Scientist: The target is a DUF695 domain-containing protein from Burkholderiales.

Target sequence: MNVRIRFFYRWMHSAHGHPPILREARNINDLPFGESHPFYVLSGALSDFLENRHGDLDEAMHAVEKVDDGALDSFETGGEGFTHHITRSRVRFEHSVFGECPEWPIWCCTLAQYKAALEGYRRFLDMPKSLDSELIIELPDGVPVNCQ

Starting binder: SKELSPENQERIRAKMLAINDAGSPEEVDRILEEAKALIRELQEPEAAEKAARWATRYARRVITDTFNPGQ

Co-folded model of the target and the binder:
Amino acid sequence: MNVRIRFFYRWMHSAHGHPPILREARNINDLPFGESHPFYVLSGALSDFLENRHGDLDEAMHAVEKVDDGALDSFETGGEGFTHHITRSRVRFEHSVFGECPEWPIWCCTLAQYKAALEGYRRFLDMPKSLDSELIIELPDGVPVNCQ
Amino acid sequence: SKELSPENQERIRAKMLAINDAGSPEEVDRILEEAKALIRELQEPEAAEKAARWATRYARRVITDTFNPGQ
């Protein structure tokens, strides 16, 4: 049973003219994955690469490969909202301001799930920046060993 | 990540949660400015600017979801 993520653009309302287009990543089936309505932890964490451009996403993707191969024990990255703690056994997300709280809880996924999400996001970002652009991916099944 | 005391984390968190209950975009923006001022007071400059950008994106998402549902 596999989680599906939809990448898409939506209008973000602005007080000063035409709303900017906002990138979204949403879990789109009823399977539990990530938490905290209305702001999904995975969606928020992927949006971190908006601020740091494609270069930071590429760095994270290369780090994931090295962690998976055992060439690197761990890697820490993130952006404006979340810190991503990457190890072979899991990727752990922590809100960069609050750490752990009910609305933005500490959350984990498998390294394979994180890799698939980053690859999907990379593919989506290579598409035209348009409300017509959409990508649906299926994450690999799995539960991380622990969330420590 | 910049360490904040639990009390200071709660002060910022309370501002962000108040945004969810705001009655207008103008009220969201007012609370957001208060939250950003608090963030900048309590965190080192680099961490504060990152957190302020997150808070801005959060608030604008709330405005969009709450006051422009036709999208």

All structures and binding effects discussed here are computed predictions rather than measurements.

What does R53H do to the binder?

Colleague: It is predicted to be severely damaging. R53, on the binder's third helix, rests against target E80. Histidine is shorter and mostly neutral, so it may suit that acid poorly, but the variant cannot be placed reliably, leaving the cause uncertain.

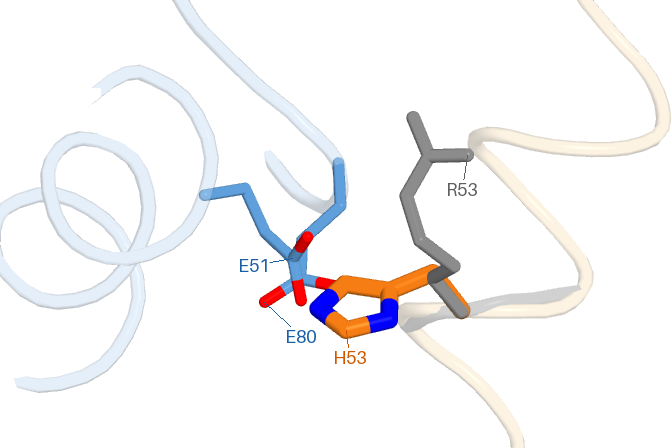
R53H is overlaid on the earlier pose near target E51 and E80, with the old side chain gray, the new one orange and target residues blue. Throughout, dashed lines are the polar contacts of just the one model drawn; the discussion ignores those that don't recur across predictions.

Scientist: And R53P?

Colleague: The predicted effect is negative. Proline still touches target E80, but it has no charge and tends to disrupt helices, either of which could explain the cost.

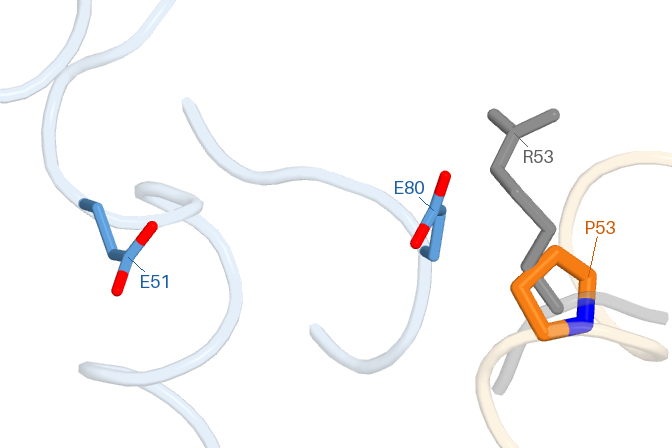
R53P is shown near target E51 and E80.

Scientist: What about D65L, further along that helix?

Colleague: That is predicted to be very damaging. Binder D65 forms a salt bridge with target R10, which leucine cannot do. Losing it may be why no dependable binding arrangement emerges.

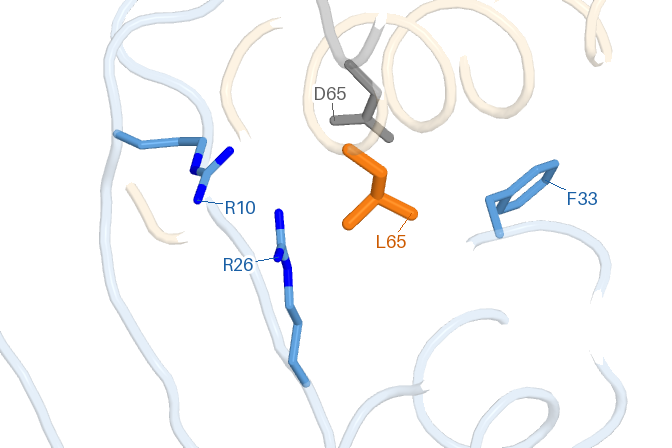
D65L is shown with target R10, R26 and F33.

Scientist: How does Y58L fare?

Colleague: Its predicted effect is strongly negative. Binder Y58 lies against target W104, whereas the leucine variant has no reliable placement. A broad aromatic ring probably fits that tryptophan better. The starting design remains the current lead.

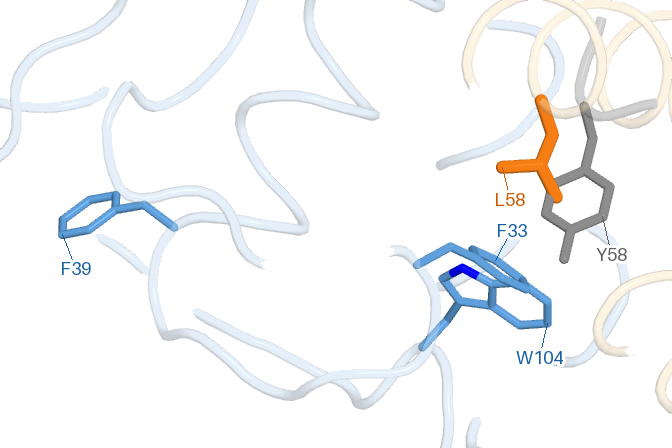
Y58L appears with target F33, F39 and W104.

Scientist: Suppose Q9K, R57K and D65E come together?

Colleague: They are predicted to be advantageous, and this variant becomes the current lead. On helix 1, K9 stays against target F98 but loses glutamine's hydrogen bonds to the target backbone. On helix 3, K57 keeps the salt bridge to target E80 and adds one to D48, along with a backbone hydrogen bond. The longer E65 bridges to target R26 as well as R10, and touches F33. Wider charge pairing may explain the gain, though no change is isolated.

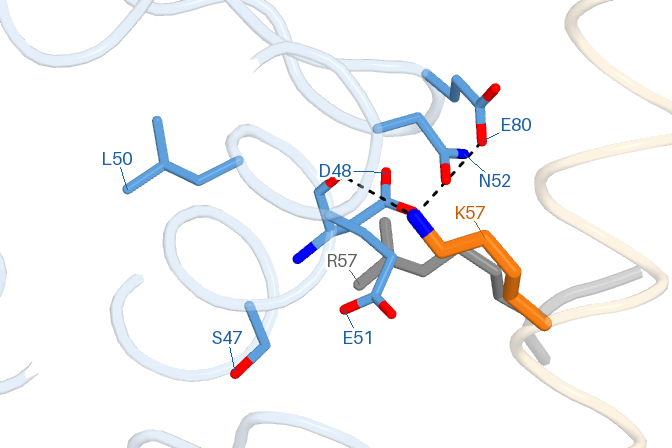
R57K is shown among target residues including D48, E51 and E80.

Scientist: What happens with N68F, in the loop after helix 3?

Colleague: The predicted effect is positive, so F68 joins the current lead. Asparagine only grazes target H13, while phenylalanine settles against it, plausibly because its ring offers more surface. Elsewhere, binder P25 and D29 now meet target A15, and binder I63 meets target S14.

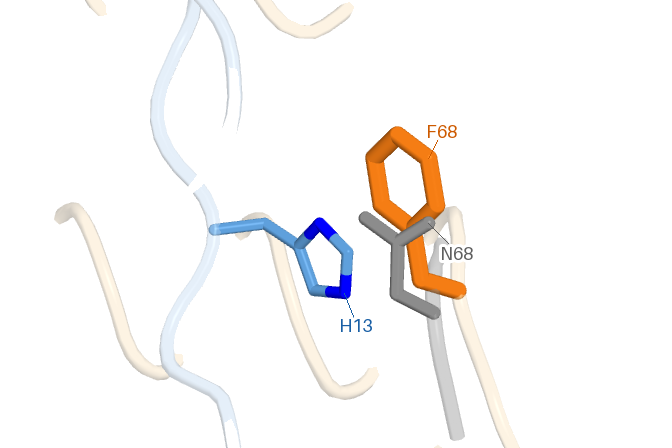
N68F is shown beside target H13.

Scientist: And I63L, in helix 3?

Colleague: It is predicted to be tolerated, with no clear gain. Leucine is similar in size and greasiness and covers the same target residues, H13 and S14. Some contacts shift elsewhere, but the current lead keeps I63.

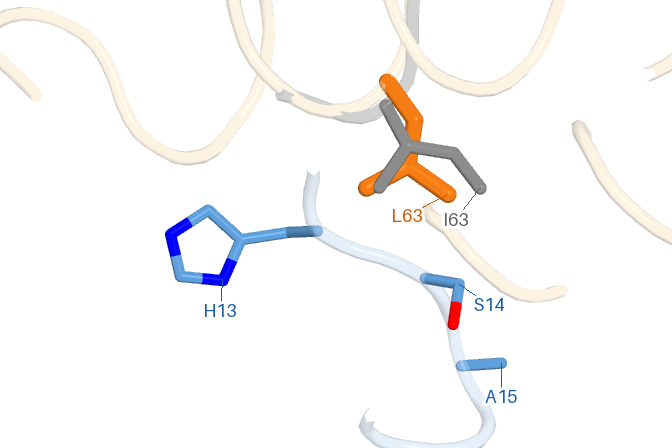
I63L appears with target H13, S14 and A15.

Scientist: How about I12M, R61Y and I63K?

Colleague: This combination is predicted to be damaging. Binder M12 touches target F98 as isoleucine does. Y61 reaches target F39 and removes a positive charge near target R26, but gives up the salt bridge to E24 and contact with the target's M12. K63 keeps target H13 but loses S14, and binder helix 2 leaves target A15. Those losses could outweigh the new contacts, although the blame cannot be divided.

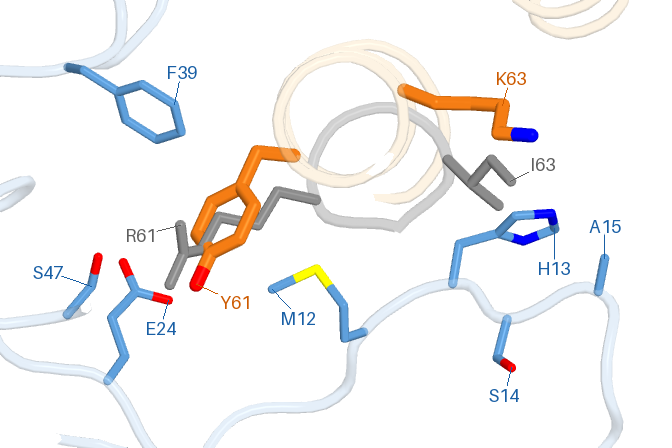
R61Y and I63K are shown with target residues including H13, S14, E24 and F39.

Scientist: What do L4E, K9I and Q71L give?

Colleague: A negative predicted effect. Binder L4 only brushes target V97, and E4 finds no lasting partner. I9 stays on target F98. At the binder's tail, L71 trades a hydrogen bond to target H13 for packing against W11, M12, H13 and P19, while other binder residues lose target S14 and A15. The tail may compete with existing contacts on that loop, but the other changes could also be responsible.

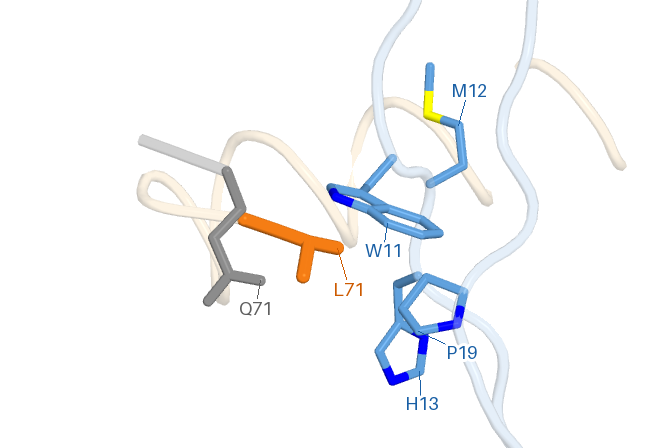
Q71L is shown with target W11, M12, H13 and P19.

Scientist: And R13L with K50A and I63N?

Colleague: Together they are predicted to be damaging. Binder L13 lies against target F98, C101 and W104, but lacks arginine's salt bridge to E103. A50 loses lysine's hydrogen bond to the target G79 backbone and its contact with E80. N63 swaps packing against target H13 and S14 for a hydrogen bond to the H13 backbone. Removing positive charges beside target acids is one plausible cost.

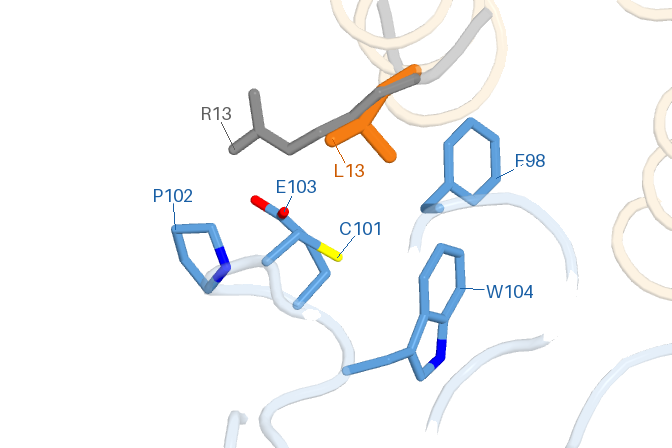
R13L appears with target F98, C101, P102, E103 and W104.

Scientist: What about L17I and E26I?

Colleague: The predicted effect is neutral, and neither is carried forward. Binder residue 17, on helix 1, touches target E103 either way, and residue 26, on helix 2, still only skims target A15.

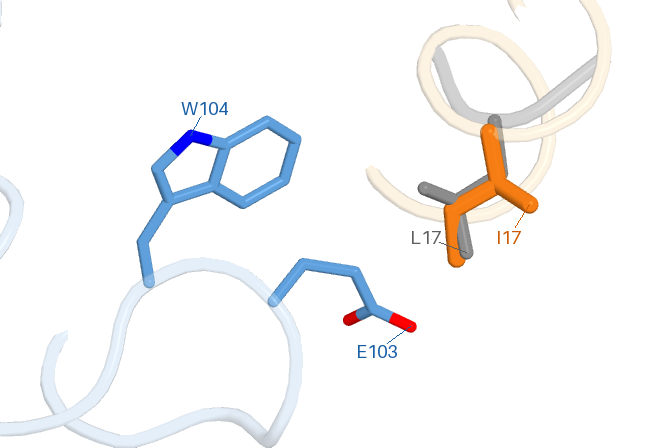
L17I is shown near target E103 and W104.

Scientist: How do M16I and R60M fare?

Colleague: The pair is predicted to be advantageous, and both enter the current lead. Binder residue 16 remains at the fringe of target F98 and W104. On helix 3, R60 makes only glancing contact, whereas M60 nestles against target M12, H13 and P19. Binder L17 also gains target W104, while binder K50 leaves target E80. A flexible, nonpolar side chain seems suited to position 60, though M16I may contribute.

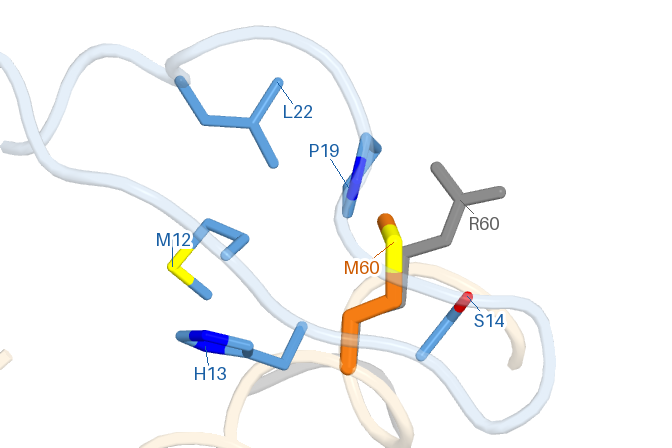
R60M is shown with target M12, H13, S14, P19 and L22.

Scientist: What follows from E46N and A51Q, early in helix 3?

Colleague: The predicted effect is sharply negative. In the current lead, E46 hydrogen-bonds to target H54, and A51 sits at the edge of target V97. Asparagine might fall short, or glutamine might crowd its neighbours, but the modelled complex is too uncertain to tell.

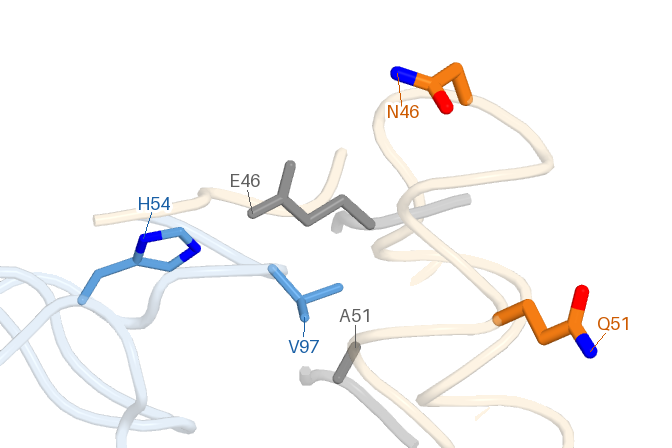
A51Q and E46N are overlaid on the earlier pose near target H54 and V97.

Scientist: And R53N with Y58W?

Colleague: These are predicted to be tolerated, leaving the current lead unchanged. Binder R53 has a salt bridge to target E80 in that lead, and N53 substitutes a hydrogen bond. W58 keeps target W104 and adds F39. So position 53 can do without a charge, at least alongside W58, perhaps because it still makes a polar contact.

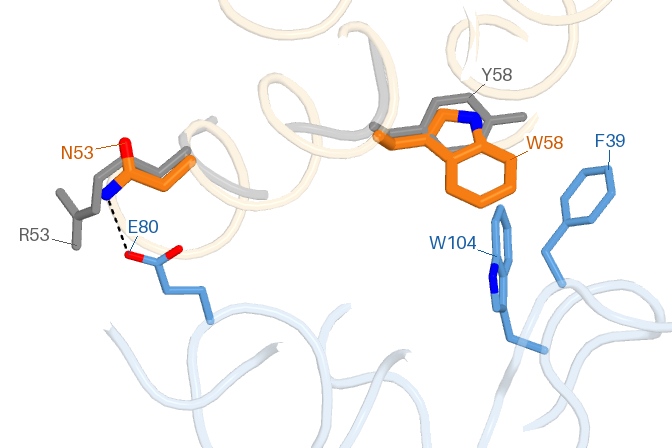
Y58W and R53N appear with target F39, E80 and W104.

Scientist: What about L17E, D29N and F68T?

Colleague: That variant is predicted to be highly damaging. Binder L17 lies against target E103 and W104, whereas E17 puts a negative charge beside E103. N29 preserves the contact with target A15, but T68 scarcely reaches target H13. Charge repulsion and the missing ring are both likely contributors.

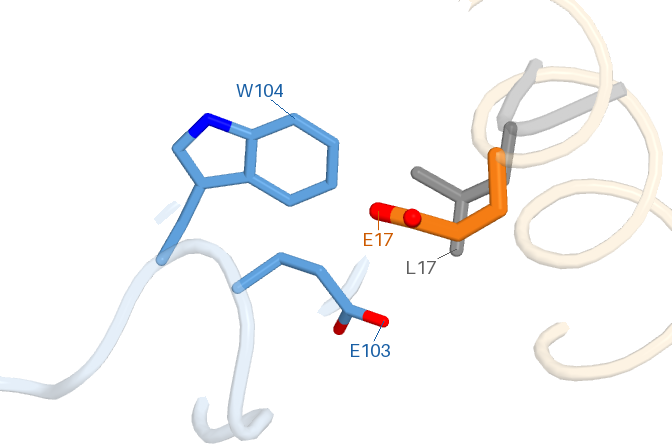
L17E is shown beside target E103 and W104.

Scientist: And E46M with F68M?

Colleague: Their predicted effect is strongly negative. Binder M46 loses the hydrogen bond to target H54, and M68 only grazes target H13, where phenylalanine rests against it. New contacts around target H95 to V97 apparently do not compensate. Either change, or both, could be responsible.

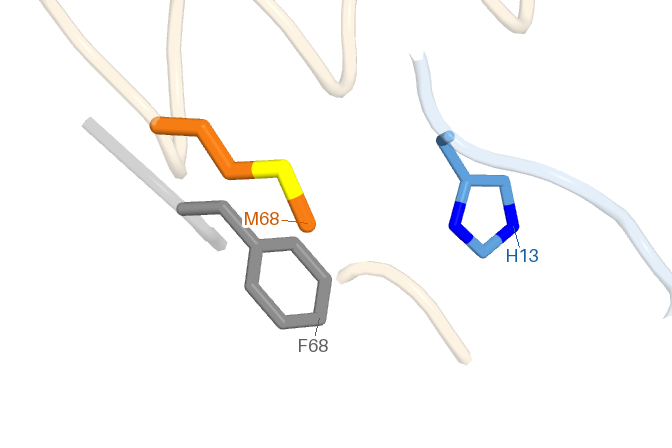
F68M is shown next to target H13.

Scientist: Which design comes out best overall?

Colleague: The one carrying Q9K, M16I, R57K, R60M, D65E and N68F, which is predicted to be far better than the start and has a confidently modelled interface.

Its sequence is: SKELSPENKERIRAKILAINDAGSPEEVDRILEEAKALIRELQEPEAAEKAARWATKYAMRVITETFFPGQ

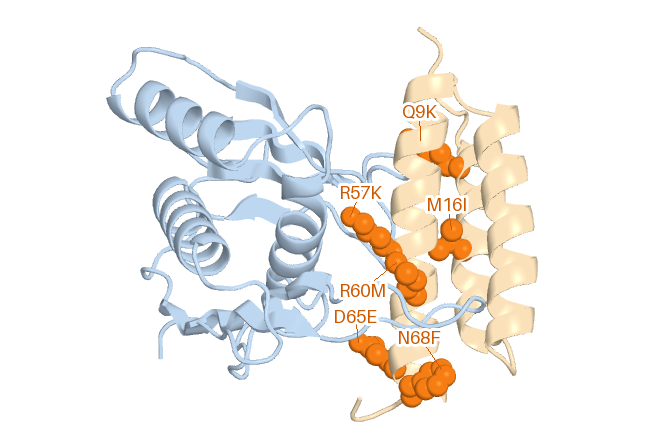
The final complex shows the target in pale blue and the binder in pale orange, with side chains that differ from the start as orange spheres.

Scientist: So what does this target want from a binder?

Colleague: The predictions favor matched charges along binder helix 3. In the final model, R53 and K57 pair with target E80, and K57 also with target E51. Binder R61 pairs with target E24, and the acid at 65 with target R10 and R26. Binder E46 hydrogen-bonds to target H54, and on helix 1, R13 bridges to target E103.

They also favor packing in two areas. Around target F98 and W104, the binder uses I12, L17, W54 and an aromatic residue at 58, although W54 is never varied. Along the target loop from M12 to P19, it uses methionine at 60, isoleucine or leucine at 63 and phenylalanine at 68, with T64 hydrogen-bonding to the target H13 backbone.

The predictions argue against histidine or proline at binder position 53, and leucine at 58 or 65. Less certainly, since these changes come in groups, they disfavor an acid at 17, a polar residue at 63, losing the ring at 68, and giving up the polar contacts of binder R13, E46 or R61.